# Antibody Fv mutations against a Nocardia glyoxalase-like domain-containing protein

The target is a glyoxalase-like domain-containing protein from Nocardia, or possibly one domain of it.

Target sequence: MTSGDQPPAEERHGDEIASIRDQLRSIEDTAGAGYRVVREPNPPYGWNLVDPTGVVVCSGPLDRLELWVTRRNTESGQ

Starting Fv, with heavy (HC) and light (LC) chains each numbered sequentially: VH: QVQLVQSGAEVKKPGASVKVSCKASGYNFKRYAMHWVRQAPGQGLEWMGYIIVKLGTIKYNEKFKGKATMTSDTSASTAYMELSSLRSDDTAVYYCARLGPNISDGFAYWGQGTTVTVSS VL: DIVMTQSPSTLSASVGDRVTITCKASQSVSSYVAWYQQKPGKAPKLLISDASSLRSGVPSRFSGSGSGTEFTLTISSLQPDDFATYFCQQVWSSPYTFGQGTKLEIK

Co-folded model of the target and the binder:
């Protein structure tokens, strides 16, 4: 635990972890009911977006999933 | 057809700010991130970041955090990038760009570029 | 950050030559590589997505190959219109970095 002068590099890792949780929630919310974002355990690592039937529909870093879920929505604004 | 039309060239003194606009047409503006890319004179291309209009999500290249501020106006289908505390090495052409429709596409659509010149 | 190292930096060739430009990523980017052509005073033009997928309207003399960390752009028979600077880019993970460019000079 670092006391509060200038944050060390490890405090930046903690901020990343919090940001990751928010990003995961946003991706799942945008994708819709039953979608889950699951960590890819094998290299090159990253994340898998899994649809309600268990099919991986997009893989990669979280920003790729975020871009995918945004453009996937129909013109009607799903 | 997708079009990205940028604001005109700017000449600024060090310490000033500039706001570049990118008006989009021909697609659903909210569904695609708008990216920004810079090119200093005689140099290569540098990715600066993006804004996803629908989500309000902004990703900056760490190099440009604190320098660039990306915003958008959905009602005008326009993305903006403001550069603050300008220095001479901020002199560059600034492009807005959008990825193609497929997930693995590169930047299929580019604005014409906005030249920002910072001179002392 | 993923570094895209492009070679050569400058290439001189004659009309009709076959030319190859190489781009190496510092870590795997799958097939998420794009190639661009840029002429002076103009925005870059997308030639190839997904390492090898040619954009509509791009002449078939352009081709791309590679996956993982090594990628190539090939022009099978150089034409006068191909005088330009060429860039690779990875679009796998932000920051979406470009190679430093290859200036192709035609005699």
């Amino acid at each position: 635990m670092t006391s509060g002068d200038q944050p060390p590099a490890e405090e930046r890792h903690g901020d990343e972890i919090a940001s990751i949780r928010d990003q995961l929630r946003s991706i799942e919310d945008t994708a819709g009911a039953g979608y889950r974002v699951v960590r890819e355990p094998n290299p090159p690592y990253g994340w898998n977006l899994v649809d309600p039937t268990g099919v991986v529909v997009c893989s990669g870093p979280l920003d790729r999933l975020e871009l995918w879920v945004t453009r996937r929505n129909t013109e009607s604004g799903q | 057809q997708v079009q990205l039309v940028q604001s005109g060239a700017e000449v600024k003194k060090p310490g000033a700010s500039v706001k570049v606009s990118c008006k989009a047409s021909g697609y659903n503006f909210k569904r695609y991130a708008m990216h920004w890319v810079r090119q200093a004179p005689g140099q290569g291309l540098e990715w600066m970041g993006y804004i996803i209009v629908k989500l309000g999500t902004i990703k900056y290249n760490e190099k440009f955090k604190g320098k660039a501020t990306m915003t958008s106006d959905t009602s005008a289908s326009t993305a903006y990038m403001e550069l603050s505390s300008l220095r001479s090495d901020d002199t560059a052409v600034y492009y807005c760009a959008r990825l193609g429709p497929n997930i693995s596409d590169g930047f299929a659509y580019w604005g014409q570029g906005t030249t920002v010149t910072v001179s002392s | 950050d993923i570094v895209m190292t492009q070679s050569p930096s400058t290439l001189s060739a004659s009309v009709g030559d076959r030319v190859t430009i190489t781009c190496k990523a510092s870590q795997s980017v799958s097939s998420y590589v794009a190639w661009y052509q840029q002429k002076p005073g103009k925005a870059p033009k997308l030639l190839i997505s997904d390492a090898s997928s040619l954009r509509s309207g791009v002449p078939s003399r352009f081709s791309g190959s590679g996956s993982g960390t090594e990628f190539t752009l090939t022009i099978s028979s150089l034409q006068p219109d191909d005088f330009a600077t060429y860039f690779c880019q990875q679009v796998w993970s932000s920051p979406y970095t470009f190679g430093q460019g290859t200036k192709l000079e035609i005699k």

All structures and binding effects described here are predicted by computation, and none has been measured.

## Round 1: HC L99→R

The CDR-H3 mutation HC L99→R is predicted to destabilize the complex relative to the starting design, which remains the baseline. Leucine only grazes target L67 and R71, and the arginine variant has no reliable pose. A positive charge beside target R71 is a plausible cause.

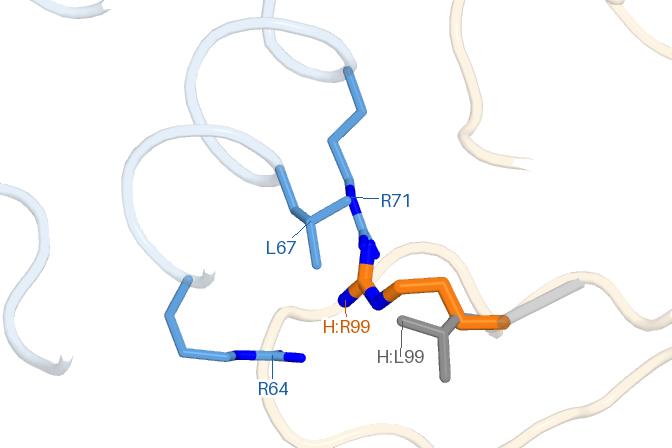
HC L99→R overlaid on the baseline pose near target R64, L67 and R71, with the old side chain gray, the new one orange and target residues blue. Here and below, any dashes link polar atoms that lie close in one sampled model; the text counts only contacts that most of the models share.

## Round 2: HC I52→W, HC S104→F, LC V91→T

Combining HC I52→W (CDR-H2), HC S104→F (CDR-H3) and LC V91→T (CDR-L3) gives a predicted loss. In the baseline, HC I52 rests against target L67 and T70, while target R64 touches HC S104 lightly and hydrogen-bonds to the LC V91 backbone. The variant cannot be placed with confidence. Two large rings may crowd the target's helical surface, but no single mutation can be blamed.

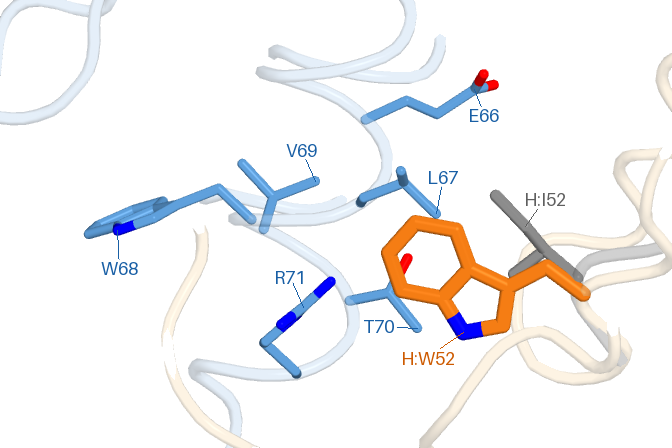
HC I52→W overlaid on the baseline pose beside target residues E66 to R71.

## Round 3: HC N102→D

In CDR-H3, HC N102→D is predicted to boost binding, and it enters the baseline. Asparagine hydrogen-bonds to target R71 through its backbone, whereas aspartate only brushes that residue. The pose shifts, so that HC I103 packs against target R71 and HC S104 hydrogen-bonds to target R64. The bond from the HC I103 backbone to target R64 disappears, as does packing between LC S93 and target P61. The gain may reflect this rearrangement, or a negative charge suiting a site with two arginines.

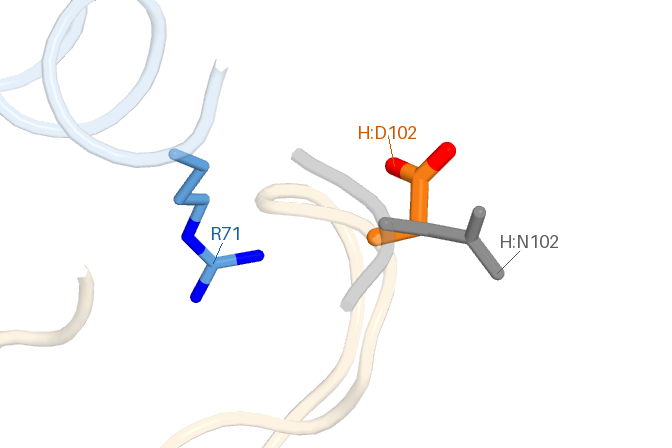
HC N102→D beside target R71.

## Round 4: HC R31→G, HC G100→N, LC S94→R

Together, HC R31→G (CDR-H1), HC G100→N (CDR-H3) and LC S94→R (CDR-L3) are predicted to diminish binding sharply. HC R31 lies against target R71 and N73 and hydrogen-bonds to the former's backbone. The HC G100 backbone also bonds to target R71, and LC S94 to target D63. No dependable pose emerges for the variant. Lost packing or a distorted CDR-H3 could contribute, but the effects are not separable.

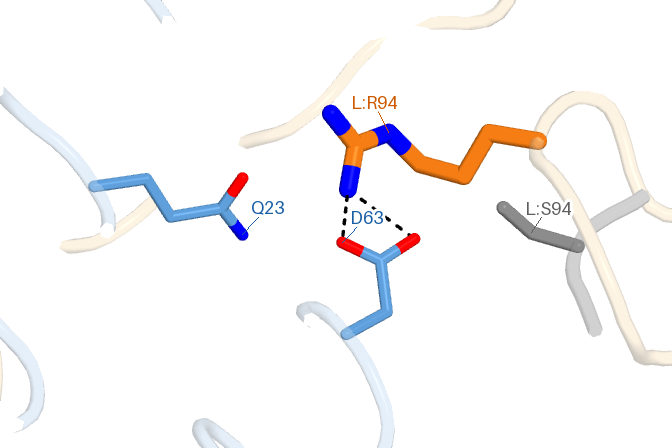
LC S94→R with target Q23 and D63.

## Round 5: LC Y32→W

LC Y32→W, in CDR-L1, brings a large predicted loss. Tyrosine both packs against target R64 and hydrogen-bonds to it, while the variant's placement is unresolved. Tryptophan is bulkier and has no side-chain oxygen to accept a bond from arginine, and either difference may matter.

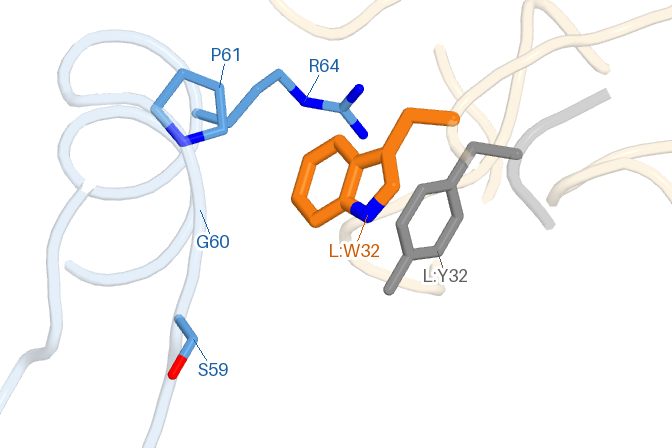
LC Y32→W near target S59, G60, P61 and R64.

## Round 6: HC I103→V

With HC I103→V in CDR-H3, binding is predicted to diminish. Isoleucine sits among target R64, L67, W68 and R71, and the valine variant lacks a trustworthy pose. Valine is one carbon smaller and probably fills less of this patch, which combines nonpolar residues with the aliphatic stems of two arginines.

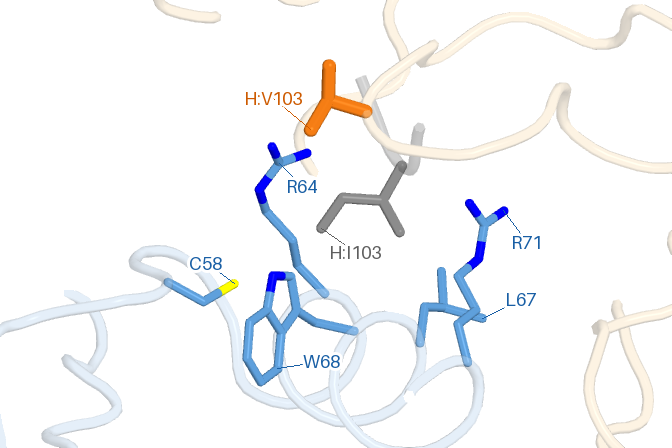
HC I103→V overlaid on the baseline pose among target C58, R64, L67, W68 and R71.

## Round 7: LC Y32→F

The CDR-L1 mutation LC Y32→F is predicted to destabilize the complex severely. Phenylalanine keeps the ring that tyrosine lays against target R64 but lacks its hydroxyl. Although the new contacts cannot be assigned, the result suggests that a ring alone does not make up for the hydrogen bond.

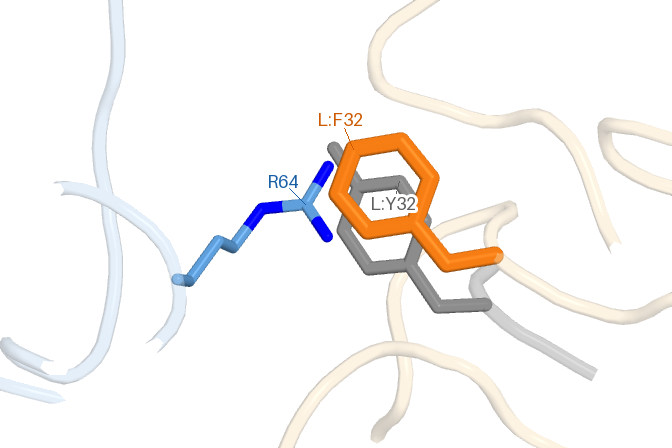
LC Y32→F beside target R64.

## Round 8: LC Y32→N

At the same position, LC Y32→N yields a predicted gain and joins HC N102→D in the baseline. Asparagine preserves the hydrogen bond to target R64 without tyrosine's packing. Elsewhere, HC K59 gains a salt bridge to target D63, and HC I103 stops packing against target R71. Read with rounds 5 and 7, this suggests that a hydrogen-bond acceptor matters more here than aromatic bulk.

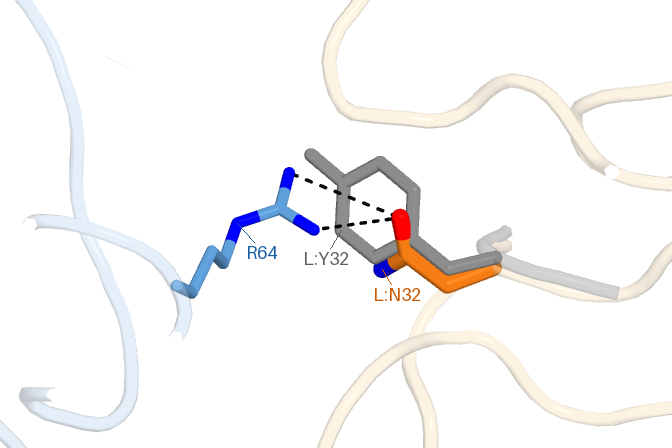
LC Y32→N beside target R64.

## Round 9: LC Y96→M

In CDR-L3, LC Y96→M is predicted to diminish binding greatly. The baseline tyrosine leans on target L67, and the methionine variant has no convincing bound arrangement. Hydrophobicity alone appears insufficient, perhaps because a flexible chain cannot replace a flat, rigid ring.

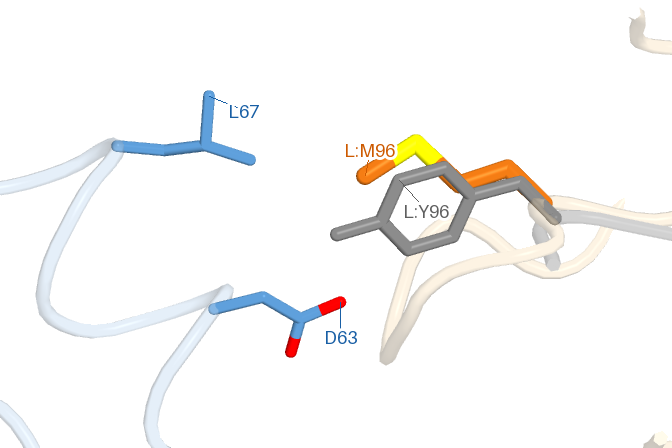
LC Y96→M near target D63 and L67.

## Round 10: LC Y96→T

LC Y96→T produces a large predicted loss. The variant's contacts are uncertain, but threonine is probably too short to reproduce tyrosine's packing on target L67. Since neither a nonpolar chain nor a small hydroxyl-bearing residue substitutes, the ring's shape and reach seem important.

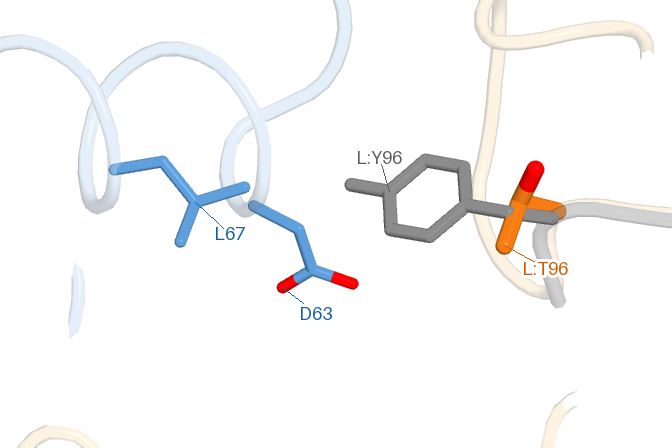
LC Y96→T overlaid on the baseline pose near target D63 and L67.

## Round 11: HC K30→Q, HC R31→A, HC Y50→V

HC K30→Q and HC R31→A in CDR-H1, with HC Y50→V in CDR-H2, are predicted to destabilize the complex markedly. HC K30 scarcely reaches target T70, HC R31 packs against target R71 and shares a backbone-to-backbone hydrogen bond with it, and HC Y50 rests on target L67. No reliable pose is found for the variant. Shortening two packing side chains may explain the loss, though neither change is tested alone.

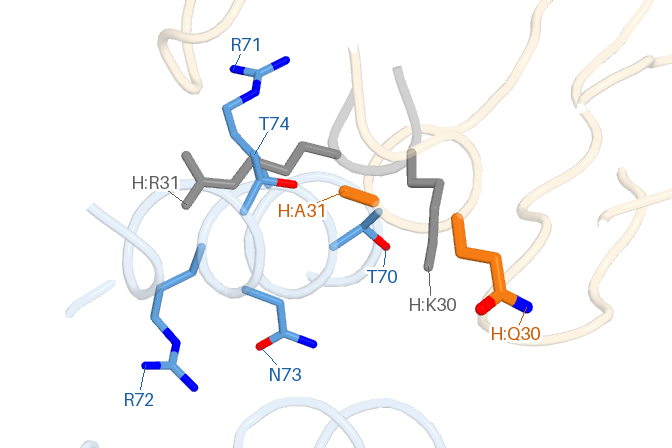
HC R31→A and HC K30→Q beside target residues T70 to T74.

## Round 12: HC L55→I, HC T57→S, LC S30→R

HC L55→I and HC T57→S in CDR-H2, with LC S30→R in CDR-L1, leave predicted binding essentially unchanged, so the baseline stands. HC I55 keeps leucine's packing on target T30 and E66 and adds target T70. HC S57 retains threonine's hydrogen bond to target E66 but loses the packing. LC R30 skims target P44, where serine has no steady contact. New hydrogen bonds link HC R31 and HC K54 to target T70, and HC Y50 to target E66. These added contacts do not explain the neutral result.

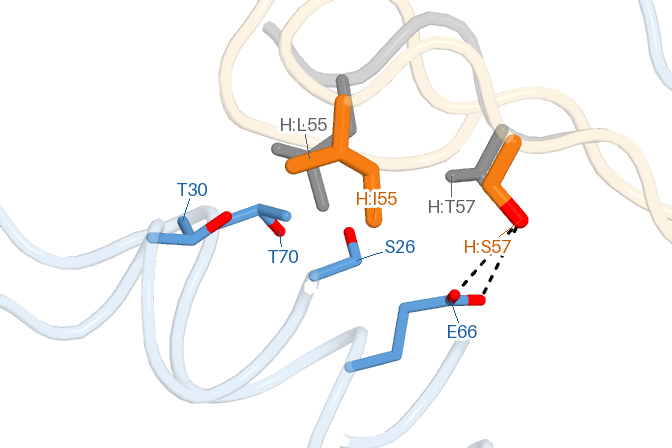
HC L55→I and HC T57→S near target S26, T30, E66 and T70.

## Round 13: LC W92→K

For LC W92→K in CDR-L3, the prediction is a large loss. Tryptophan covers target G60, P61 and R64, whereas the lysine variant cannot be positioned reliably. Lysine likely sacrifices a broad packing surface while bringing a positive charge near target R64.

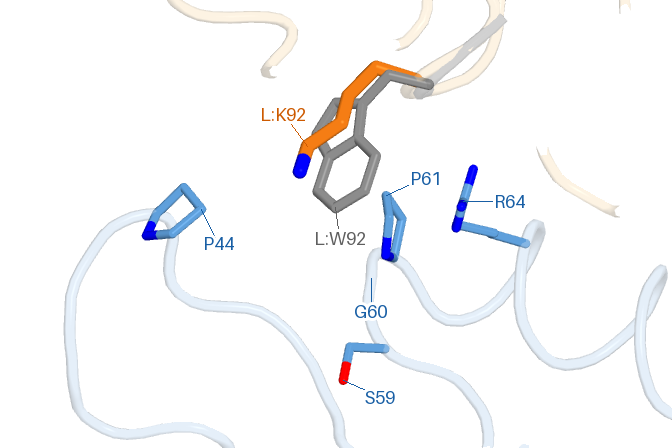
LC W92→K overlaid on the baseline pose near target P44, S59, G60, P61 and R64.

## Round 14: HC K30→D, HC S104→R, LC N32→S

The combination of HC K30→D (CDR-H1), HC S104→R (CDR-H3) and LC N32→S (CDR-L1) is predicted to diminish binding steeply. HC position 30 stays in marginal contact with target T70, and LC S32 keeps the hydrogen bond to target R64. HC R104, however, only grazes that arginine, losing serine's bond to it. In a shifted pose, HC Y50 trades packing on target L67 for a hydrogen bond to target D63, while HC I103 gains packing on target R71 and LC W92 on target P44. Repulsion between HC R104 and target R64 is plausible, but this mutation is not isolated.

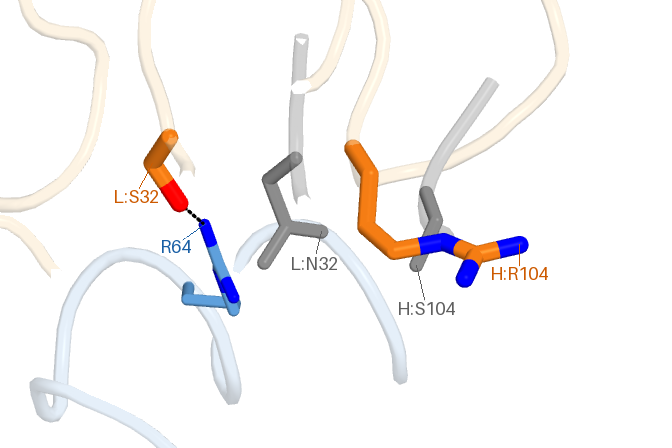
LC N32→S and HC S104→R around target R64.

## Round 15: HC L55→I, HC T57→S, HC L99→Q

HC L55→I and HC T57→S in CDR-H2, with HC L99→Q in CDR-H3, are predicted to stabilize the complex, and all three are kept. HC I55 extends leucine's packing on target T30 and E66 to target S26, I27 and T70. HC S57 still bonds to target E66, without threonine's packing. HC Q99 turns a glancing contact with target R71 into packing and a hydrogen bond.

Elsewhere, the HC R31 backbone bonds to target T70, HC Y50 bonds to target E66 and HC K54 packs against target T30, while HC I52 loses its packing on target L67. Comparison with round 12 points toward HC Q99, although that variant also carries LC S30→R, so the credit remains uncertain. A neutral amide can accept a bond from target R71, which the arginine side chain of round 1 cannot.

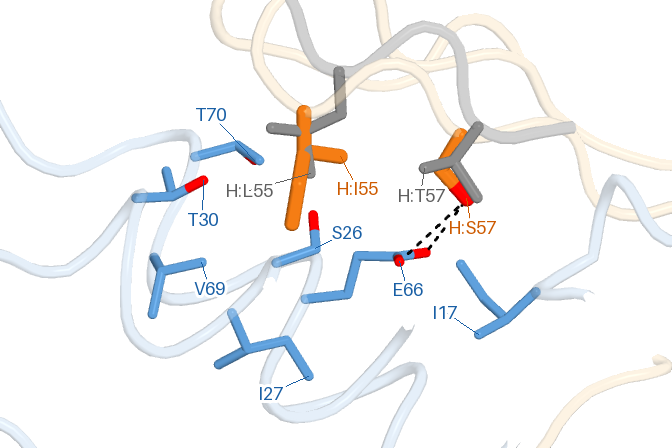
HC L55→I and HC T57→S near target S26, I27, T30, E66 and T70, with the previous binder overlaid on the new pose.

## Final design and target preferences

The best design, from round 15, carries HC L55→I, HC T57→S, HC L99→Q, HC N102→D and LC Y32→N. It shows a large predicted gain over the start, with moderate confidence in the modelled interface.

Final sequence: VH: QVQLVQSGAEVKKPGASVKVSCKASGYNFKRYAMHWVRQAPGQGLEWMGYIIVKIGSIKYNEKFKGKATMTSDTSASTAYMELSSLRSDDTAVYYCARQGPDISDGFAYWGQGTTVTVSS VL: DIVMTQSPSTLSASVGDRVTITCKASQSVSSNVAWYQQKPGKAPKLLISDASSLRSGVPSRFSGSGSGTEFTLTISSLQPDDFATYFCQQVWSSPYTFGQGTKLEIK

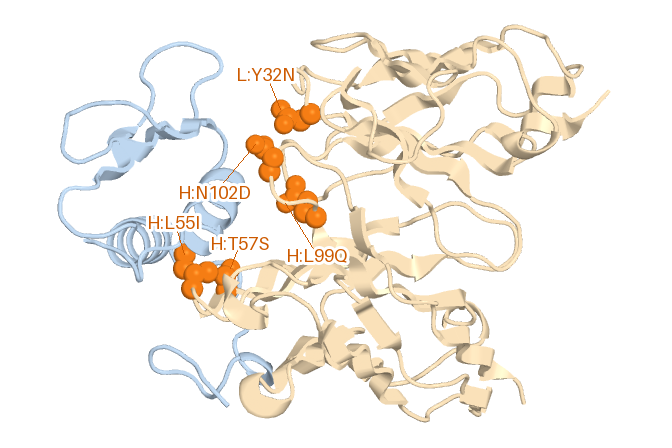
The final complex, with the target pale blue, the binder pale orange and side chains that differ from the start as orange spheres.

The predictions favor hydrogen-bond acceptors around the target's helical arginines: LC N32 and HC S104 for target R64, and HC Q99 with the backbone of HC residues 100 to 102 for target R71. Aspartate is preferred to asparagine at HC position 102. On the target's acidic residues, HC K59 and LC S94 engage D63, while the hydroxyl-bearing HC Y50 and HC S57 engage E66.

For packing, the predictions favor isoleucine at HC position 103 and aromatic rings at LC positions 92 and 96. HC I52 and HC I55 add aliphatic contacts, and the long HC R31 lies against target R71 and N73.

They disfavor shrinking HC I103, replacing those LC rings, or placing an aromatic side chain without an acceptor at LC position 32. New positive charges near target R64 or R71 also fare poorly, as seen at HC position 99, LC position 92 and, less conclusively, HC position 104.